Biochemist: What surface does this binder cover on its target, the DUF4440 domain-containing protein from Steinernema?

Structural biologist: The face of a beta sheet, with neighbouring loops and a helix near the target's N-terminus. Every structure and outcome here is computed, not measured.

Biochemist: The target sequence is: MSSTASSSSTSEQTPSQRRTLDQLAHTRRIVEKSHEMIKERSKELVEAINAHASLNEILKFYDADSELLCKNTPPCRGHEALRIYYAATQKAGLRFIERRSFELHTMSPFLAVERGTYVFQGRGRCFEGNYFVLWIKRDDWVIIEECRI

The starting design, a helical minibinder of 93 residues, is: NNEEEIARREILEEFYENALKFLKWVFENVDDPELVARILKKLFDLLKELAKEAAESGDPVDAIFAKSAANFLKEKLKENGIDIDDFIFKSAS

Backbone model:
């Protein structure tokens, strides 16, 4: 037997290896907790939108660099554009009569995608279809990208 | 080391599978190619940003992990005929 291997390692993990594995397990716990937090914030956002809450209350759920893409609407980039958009939808009486989230997936510890269906309806207007939301973790989970198709 | 690599790869594969599921949904439900490209660019840029921020946190596992996820996604998109580098270059001009 002509092997140049000279290993004498035991079957136990090193302290460095243990720390790394502990960090990976911690990452899984963070992901699980983030799903609970995002679901609550998504519900709170829909409640604020449907209550026609102050625009500042709604904008708290959006990152300063966020983007909203809606059917038949120019992209709304940033808080100033979103304020104009939501002021207009409130004036038109628009509310989500359906906003059903059926999928939430994490793509990193700080980035998740929510998908679902919606019906956003007011007097004389109805928008409906599928949506996604990209949630990003800053201090809180906030929306960085929303697309209603 | 081997156990570490397996555990890390399992988490990366889970994130990749989630990203792929989302992208498949985008391709199936978004008819506008320019909008699809916009969504892809946003996702890729966000993953790169998060990798940079994780490196600054002083946790090299989080930084490598986020960067590995972005690179893995880029490779898989290219395998499906979507070259993010070409789109990013085009958008910068």
């Amino acid at each position: 037997m002509s092997s140049t291997a000279s290993s004498s390692s035991t079957s136990e993990q090193t302290p460095s290896q243990r720390r790394t594995l502990d960090q990976l397990a911690h990452t899984r716990r963070i992901v699980e907790k983030s799903h609970e937090m995002i679901k609550e914030r998504s519900k709170e956002l829909v409640e604020a939108i449907n209550a026609h809450a102050s625009l500042n209350e709604i904008l708290k759920f959006y990152d300063a660099d966020s983007e909203l893409l809606c059917k038949n609407t120019p992209p709304c980039r940033g808080h100033e554009a979103l304020r104009i958009y939501y002021a207009a939808t409130q004036k038109a009486g628009l509310r989500f009569i359906e906003r059903r989230s059926f999928e939430l997936h994490t793509m990193s510890p700080f980035l998740a995608v929510e998908r679902g269906t919606y019906v956003f309806q007011g007097r004389g207007r109805c928008f409906e279809g599928n949506y996604f939301v990209l949630w990003i973790k800053r201090d809180d989970w906030v929306i960085i990208e929303e697309c209603r198709i | 080391n081997n156990e570490e690599e397996i555990a890390r790869r399992e988490i990366l594969e889970e994130f990749y599978e989630n990203a792929l599921k989302f992208l498949k949904w985008v391709f199936e439900n978004v008819d506008d190619p320019e909008l699809v490209a916009r969504i892809l660019k946003k996702l890729f840029d966000l993953l790169k940003e998060l990798a940079k921020e994780a490196a600054e946190s002083g946790d090299p596992v989080d930084a490598i992990f986020a960067k590995s996820a972005a690179n893995f996604l880029k490779e898989k998109l290219k395998e499906n005929g979507i070259d993010i580098d070409d789109f990013i270059f085009k958008s910068a001009s």

I'll compare each mutant with the template, the best binder so far. Consider E3Q with E4I, in the binder's first helix. E3 grazes target Q17, and E4 rests on T20. Does the pair raise, lower or preserve binding?

Structural biologist: It raises predicted binding, so this becomes the template. Q3 has no steady partner, while I4 packs against target Q17, T20 and L21. A nonpolar side chain plausibly suits that helical surface better than a carboxylate, though neither mutation is tested alone.

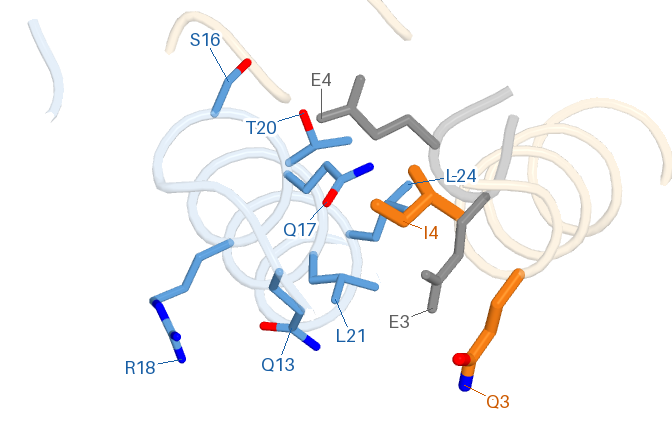
E4I and E3Q near target Q17, T20 and L21, with old side chains gray, new ones orange and target residues blue. Here and below, any dashes link polar atoms that lie close in one sampled model; the text goes by what most predictions agree on, which may be fewer bonds.

Biochemist: F22, in the first helix, lies on target V113, F132 and L134. Is binding lost with F22A?

Structural biologist: Yes, predicted binding declines sharply. Alanine keeps only V113, and binder N18 loses its hydrogen bond to the target's T106 backbone. A methyl group probably leaves this hydrophobic patch underfilled.

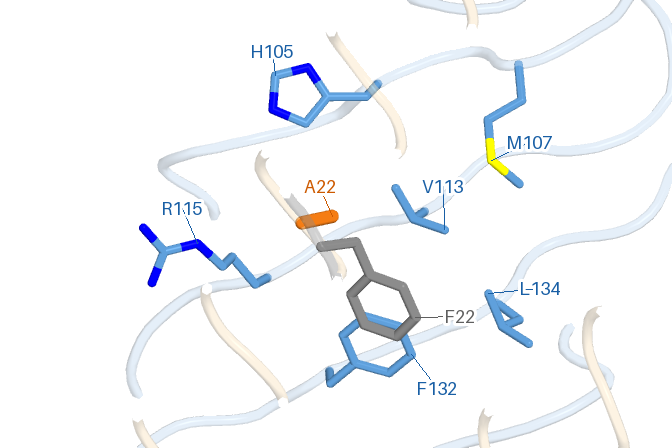
F22A with target V113, F132 and L134.

Biochemist: Classify the effect of F22H with F65M. F22 covers that same patch, and F65, in the third helix, contacts target L24, T27 and P109.

Structural biologist: Greatly decreased, by prediction. No reliable pose emerges, so there are no new contacts to read. Polar histidine may suit the patch poorly, but losing the F65 ring could also contribute.

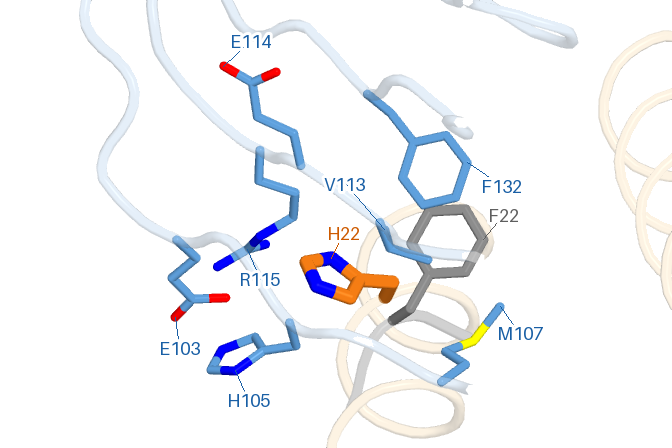
F22H with target M107, V113 and F132.

Biochemist: R38, in the second helix, forms a salt bridge with target E67 and packs on L69, but sits near positively charged R77. What would you expect R38H to do?

Structural biologist: Probably strengthen binding, and it joins the template. H38 hydrogen-bonds to E67. Being shorter and mostly neutral, it likely keeps that partner while easing repulsion from R77.

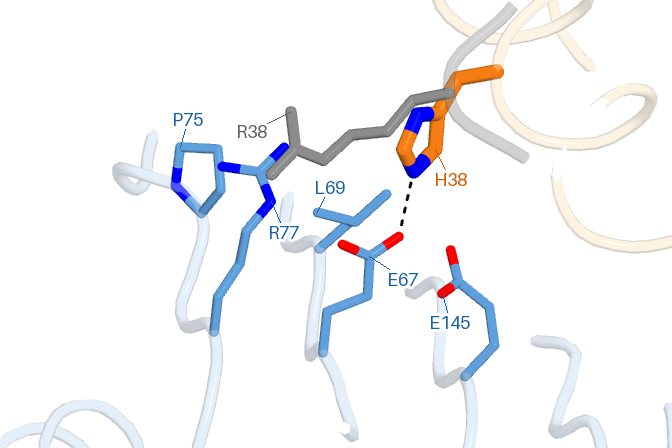
R38H with target E67, L69 and R77.

Biochemist: K90, in the fourth helix, has no lasting target contact. Does K90D undermine what the template does well?

Structural biologist: No, it keeps pace in the prediction, and the template stays. Aspartate finds no partner either, so the charge reversal is probably too remote to matter.

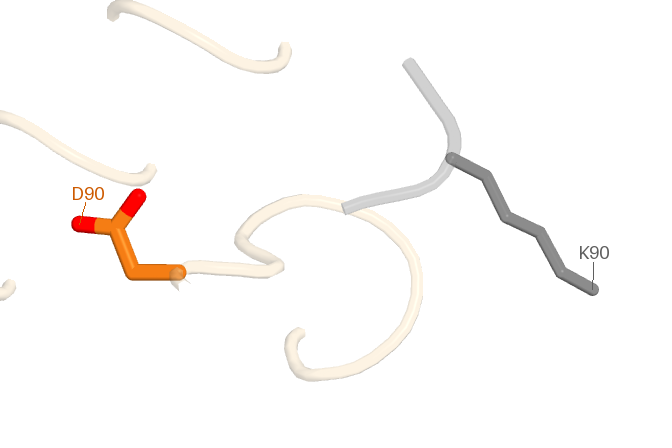
K90D, with the old binder laid onto the new pose and no target residue close enough to draw.

Biochemist: In the first helix, A7 brushes target L24 and R28, and I11 packs against R28. Tell me what A7E with I11E does to affinity.

Structural biologist: It lowers predicted affinity. E7 only skims target L21 and L24, and E11 skims L24, T27 and R28, with no salt bridge. Together they seem to trade nonpolar packing for unpaired charge.

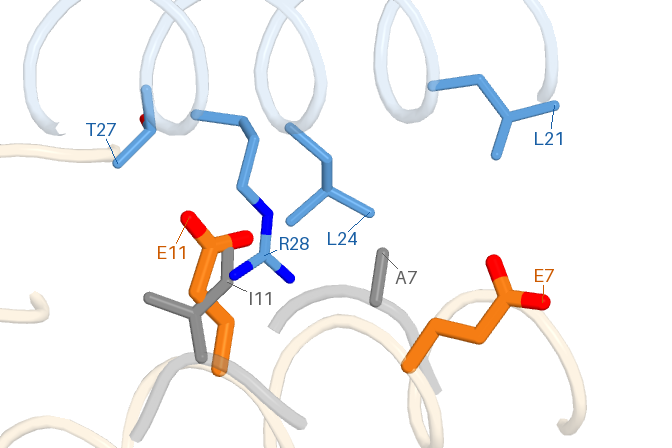
I11E and A7E with target L21, L24, T27 and R28.

Biochemist: Consider F15Y with D62P. F15, in the first helix, covers target V31 and the stretch from T106 to P109; D62, in the third, touches F110. Does binding rise, fall or hold?

Structural biologist: It is predicted to hold, so neither is kept. Y15 retains the stretch but loses V31, while P62 contacts target I30, P109 and F110. Gains and losses may cancel.

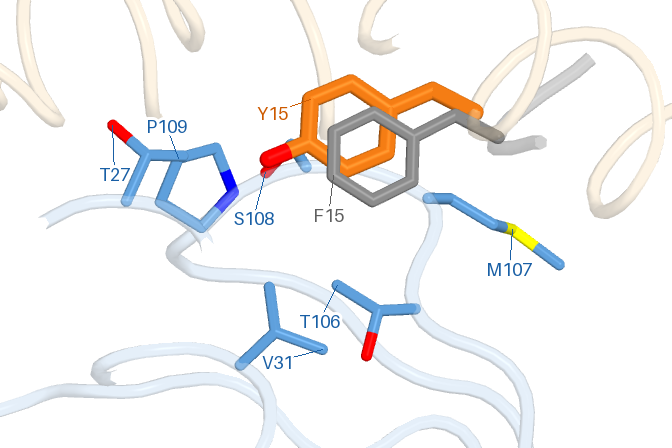
F15Y with target V31 and T106 to P109.

Biochemist: I4 sits against target Q17, T20 and L21. Is binding lost with I4P?

Structural biologist: No, it's preserved in the model, and isoleucine stays. Proline meets the same residues. It too is nonpolar, and helices often tolerate it in their first turn.

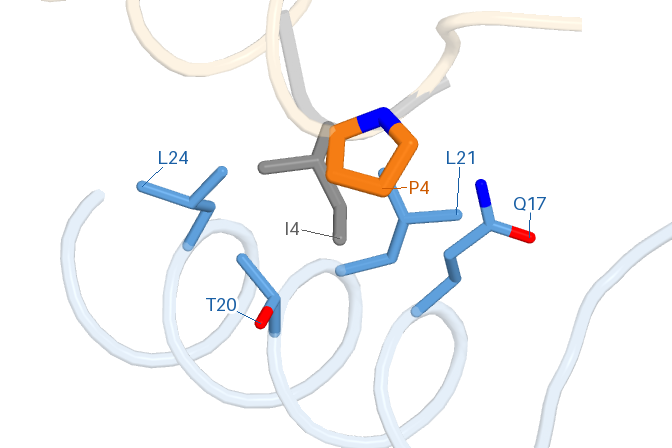
I4P with target Q17, T20 and L21.

Biochemist: Classify N1S with K21S. N1, at the binder's tip, grazes target Q17, and K21, in the first helix, leans on H105.

Structural biologist: Predicted binding is unchanged, as is the template. S1 still grazes Q17, while S21 gives up H105 and just reaches target R115. Both positions appear peripheral.

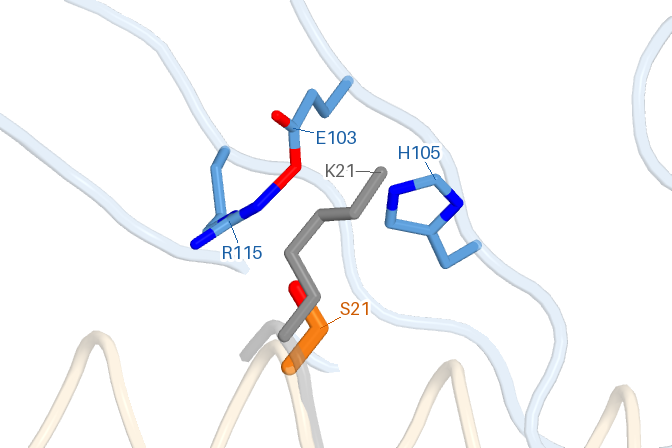
K21S with target E103, H105 and R115.

Biochemist: K42, in the second helix, rests against target E145, and D62 against F110. What would you expect from K42R with D62N?

Structural biologist: Probably stronger binding, and both enter the template. R42 forms a salt bridge with E145 and hydrogen-bonds to the target backbone at D65 and I144. N62 hydrogen-bonds to target T27 and packs on P109 and F110. Arginine can donate in more directions than lysine, and asparagine offers a donor that aspartate lacks, so either could be responsible.

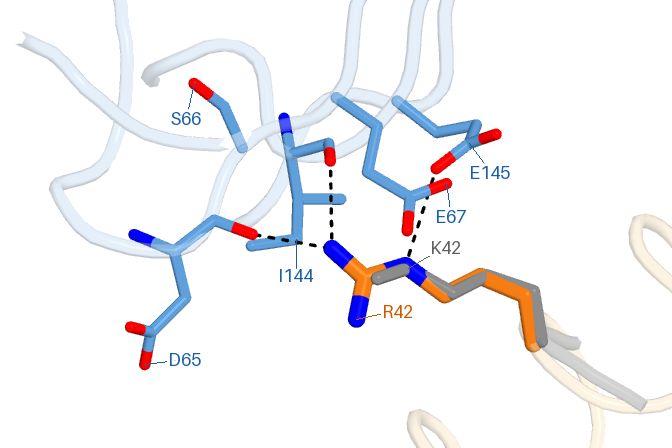
K42R with target D65, I144 and E145.

Biochemist: F15 still covers target V31 and T106 to P109, and L43, in the second helix, contacts M107. Does F15Y with L43V undermine the template?

Structural biologist: Yes, severely, according to the prediction. Y15 again loses V31, and V43 scarcely reaches target M107, L111 and L134. Since tyrosine is tolerated alongside D62P, I suspect the shorter valine, which is also a poorer helix former, but it isn't tested alone.

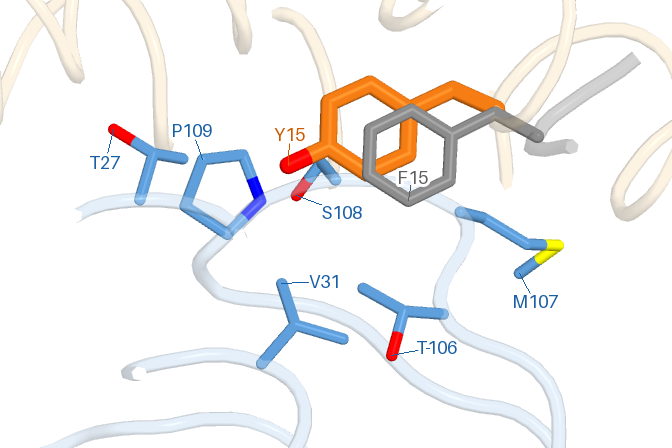
F15Y with target T27, V31 and T106 to P109.

Biochemist: Tell me what F15H with A19V does to affinity. F15 has those same partners, and A19, a turn along, just brushes target M107.

Structural biologist: It raises predicted affinity, and both are carried forward. H15 loses V31 but keeps the T106 to P109 stretch and hydrogen-bonds to T106. V19 now packs on M107. The polar ring and the better-filled gap are both plausible contributors.

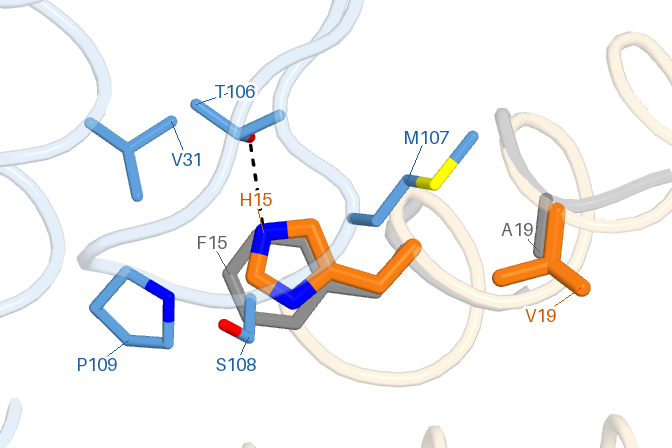
F15H and A19V with target T106, M107, S108 and P109.

Biochemist: Consider W25Y with D59S. W25, in the first helix, lies on target R115, F132 and I149; D59, in a loop, grazes F110. Is binding raised, lowered or preserved?

Structural biologist: Preserved, as modelled, so the template stands. Y25 keeps the same partners, and S59 has no steady one. A smaller aromatic ring apparently suffices.

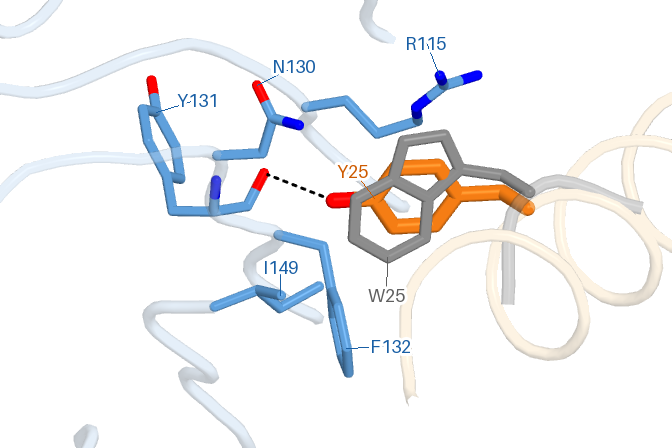
W25Y with target R115, F132 and I149.

Biochemist: K21 now only skims target E103 and H105, while F22 packs on M107, V113 and F132. Is binding lost with K21I plus F22R?

Structural biologist: Yes, predicted binding falls steeply, and no trustworthy pose remains. Putting a charge on that hydrophobic patch is the likelier cause, given the loss with F22A alone, although I21 can't be cleared.

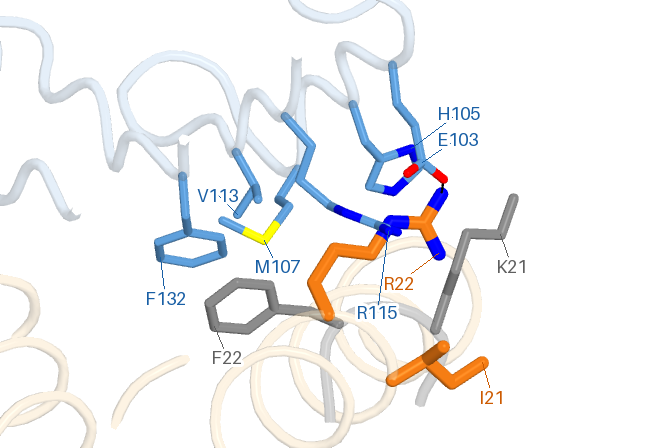
F22R and K21I with target H105, M107, V113 and F132.

Biochemist: Classify E14Y with W25Y. E14, in the first helix, lightly touches target V31 and T106, and W25 covers R115, F132 and I149.

Structural biologist: Unchanged in the prediction, so neither is adopted. Y14 packs on V31, and Y25 keeps its partners while hydrogen-bonding to the target's Y131 backbone. The contacts don't explain why these additions bring no gain.

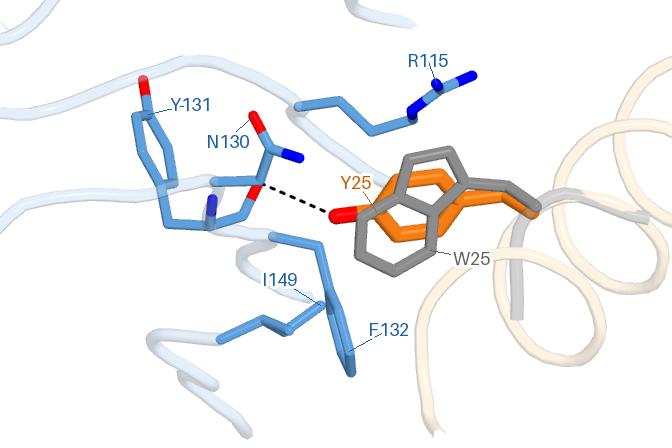
W25Y with target R115, Y131, F132 and I149.

Biochemist: R8, in the first helix, makes glancing contact with target T20 and L24. What would you expect R8H to do to binding?

Structural biologist: Probably nothing, and arginine stays. H8 settles against L24, but that contact may be too marginal to count.

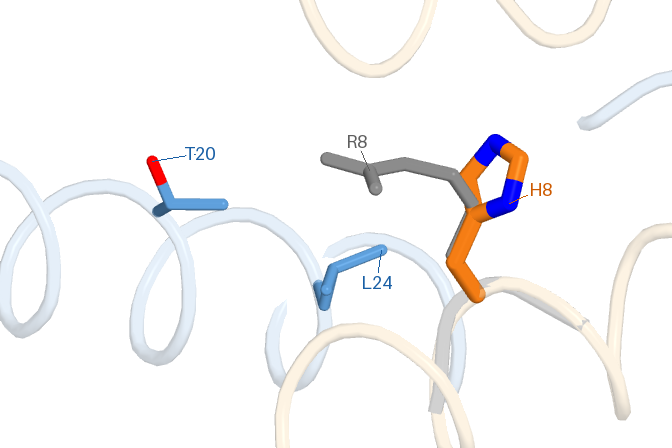
R8H with target T20 and L24.

Biochemist: A7 brushes target L24 and R28, and L47, in the second helix, packs on L111. Does A7Q with L47F undermine the template?

Structural biologist: Yes, predicted binding weakens. Q7 packs on L24 and F47 still meets L111, but binder L43 loses target M107, L50 loses I136, and V61 loses Q23. The bulkier ring may displace its neighbours, though glutamine could share the blame.

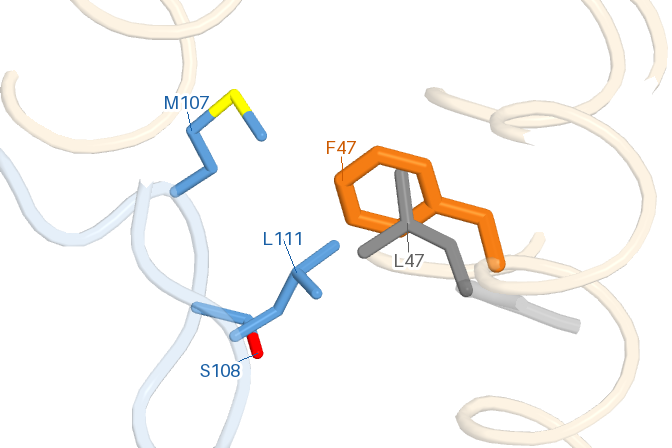
L47F with target M107, S108 and L111.

Biochemist: K90 still has no steady target partner. Tell me what K90D does to affinity in the present template.

Structural biologist: It leaves predicted affinity unchanged, so lysine stays. D90 again makes no lasting contact, consistent with a position outside the interface.

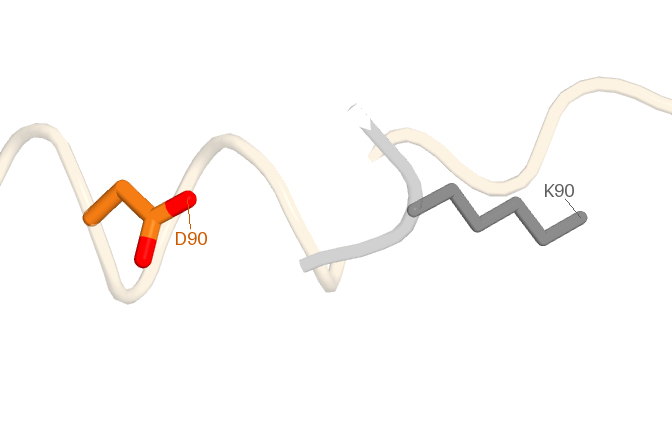
K90D, with the old binder overlaid on the new pose and no target residue near enough to show.

Biochemist: Which design is best overall?

Structural biologist: The one carrying E3Q, E4I, F15H, A19V, R38H, K42R and D62N. It has a confidently modelled interface and is predicted to bind far better than the start. Its sequence is: NNQIEIARREILEEHYENVLKFLKWVFENVDDPELVAHILKRLFDLLKELAKEAAESGDPVNAIFAKSAANFLKEKLKENGIDIDDFIFKSAS

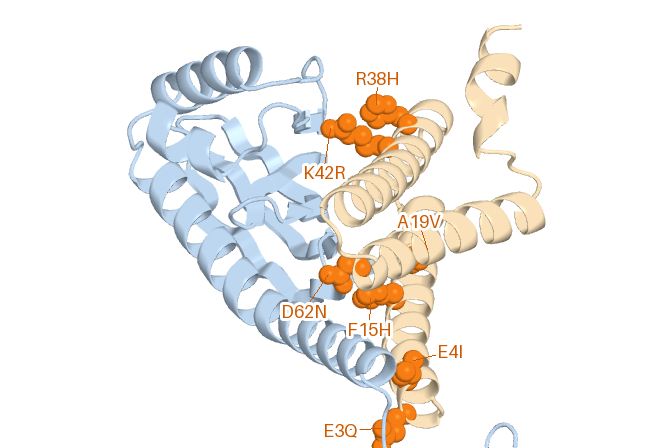
The whole final complex, with the target pale blue, the binder pale orange and side chains that differ from the start as orange spheres.

Biochemist: What does this target want from a binder?

Structural biologist: The predictions favor a closely fitted hydrophobic centre. Binder F22 covers target M107, V113 and F132, with V19 and L43 on M107, and L47 and L50 on L111. Position 25 accepts tryptophan or tyrosine. Along the target's helix, the best design places nonpolar side chains at binder positions 4, 11, 61 and 65.

Around that centre, they favor polar groups with specific partners: binder H15 and N18 with target T106, H38 with E67, R42 with E145 and nearby backbone, and N62 with T27. Of these, only H38 is tested alone.

The clearest thing to avoid is replacing binder F22 with something small, and probably anything polar or charged. A long positive side chain near target R77 is also disfavored. On the weaker evidence of paired mutations, avoid shrinking binder position 43, enlarging 47, or putting glutamates at 7 and 11.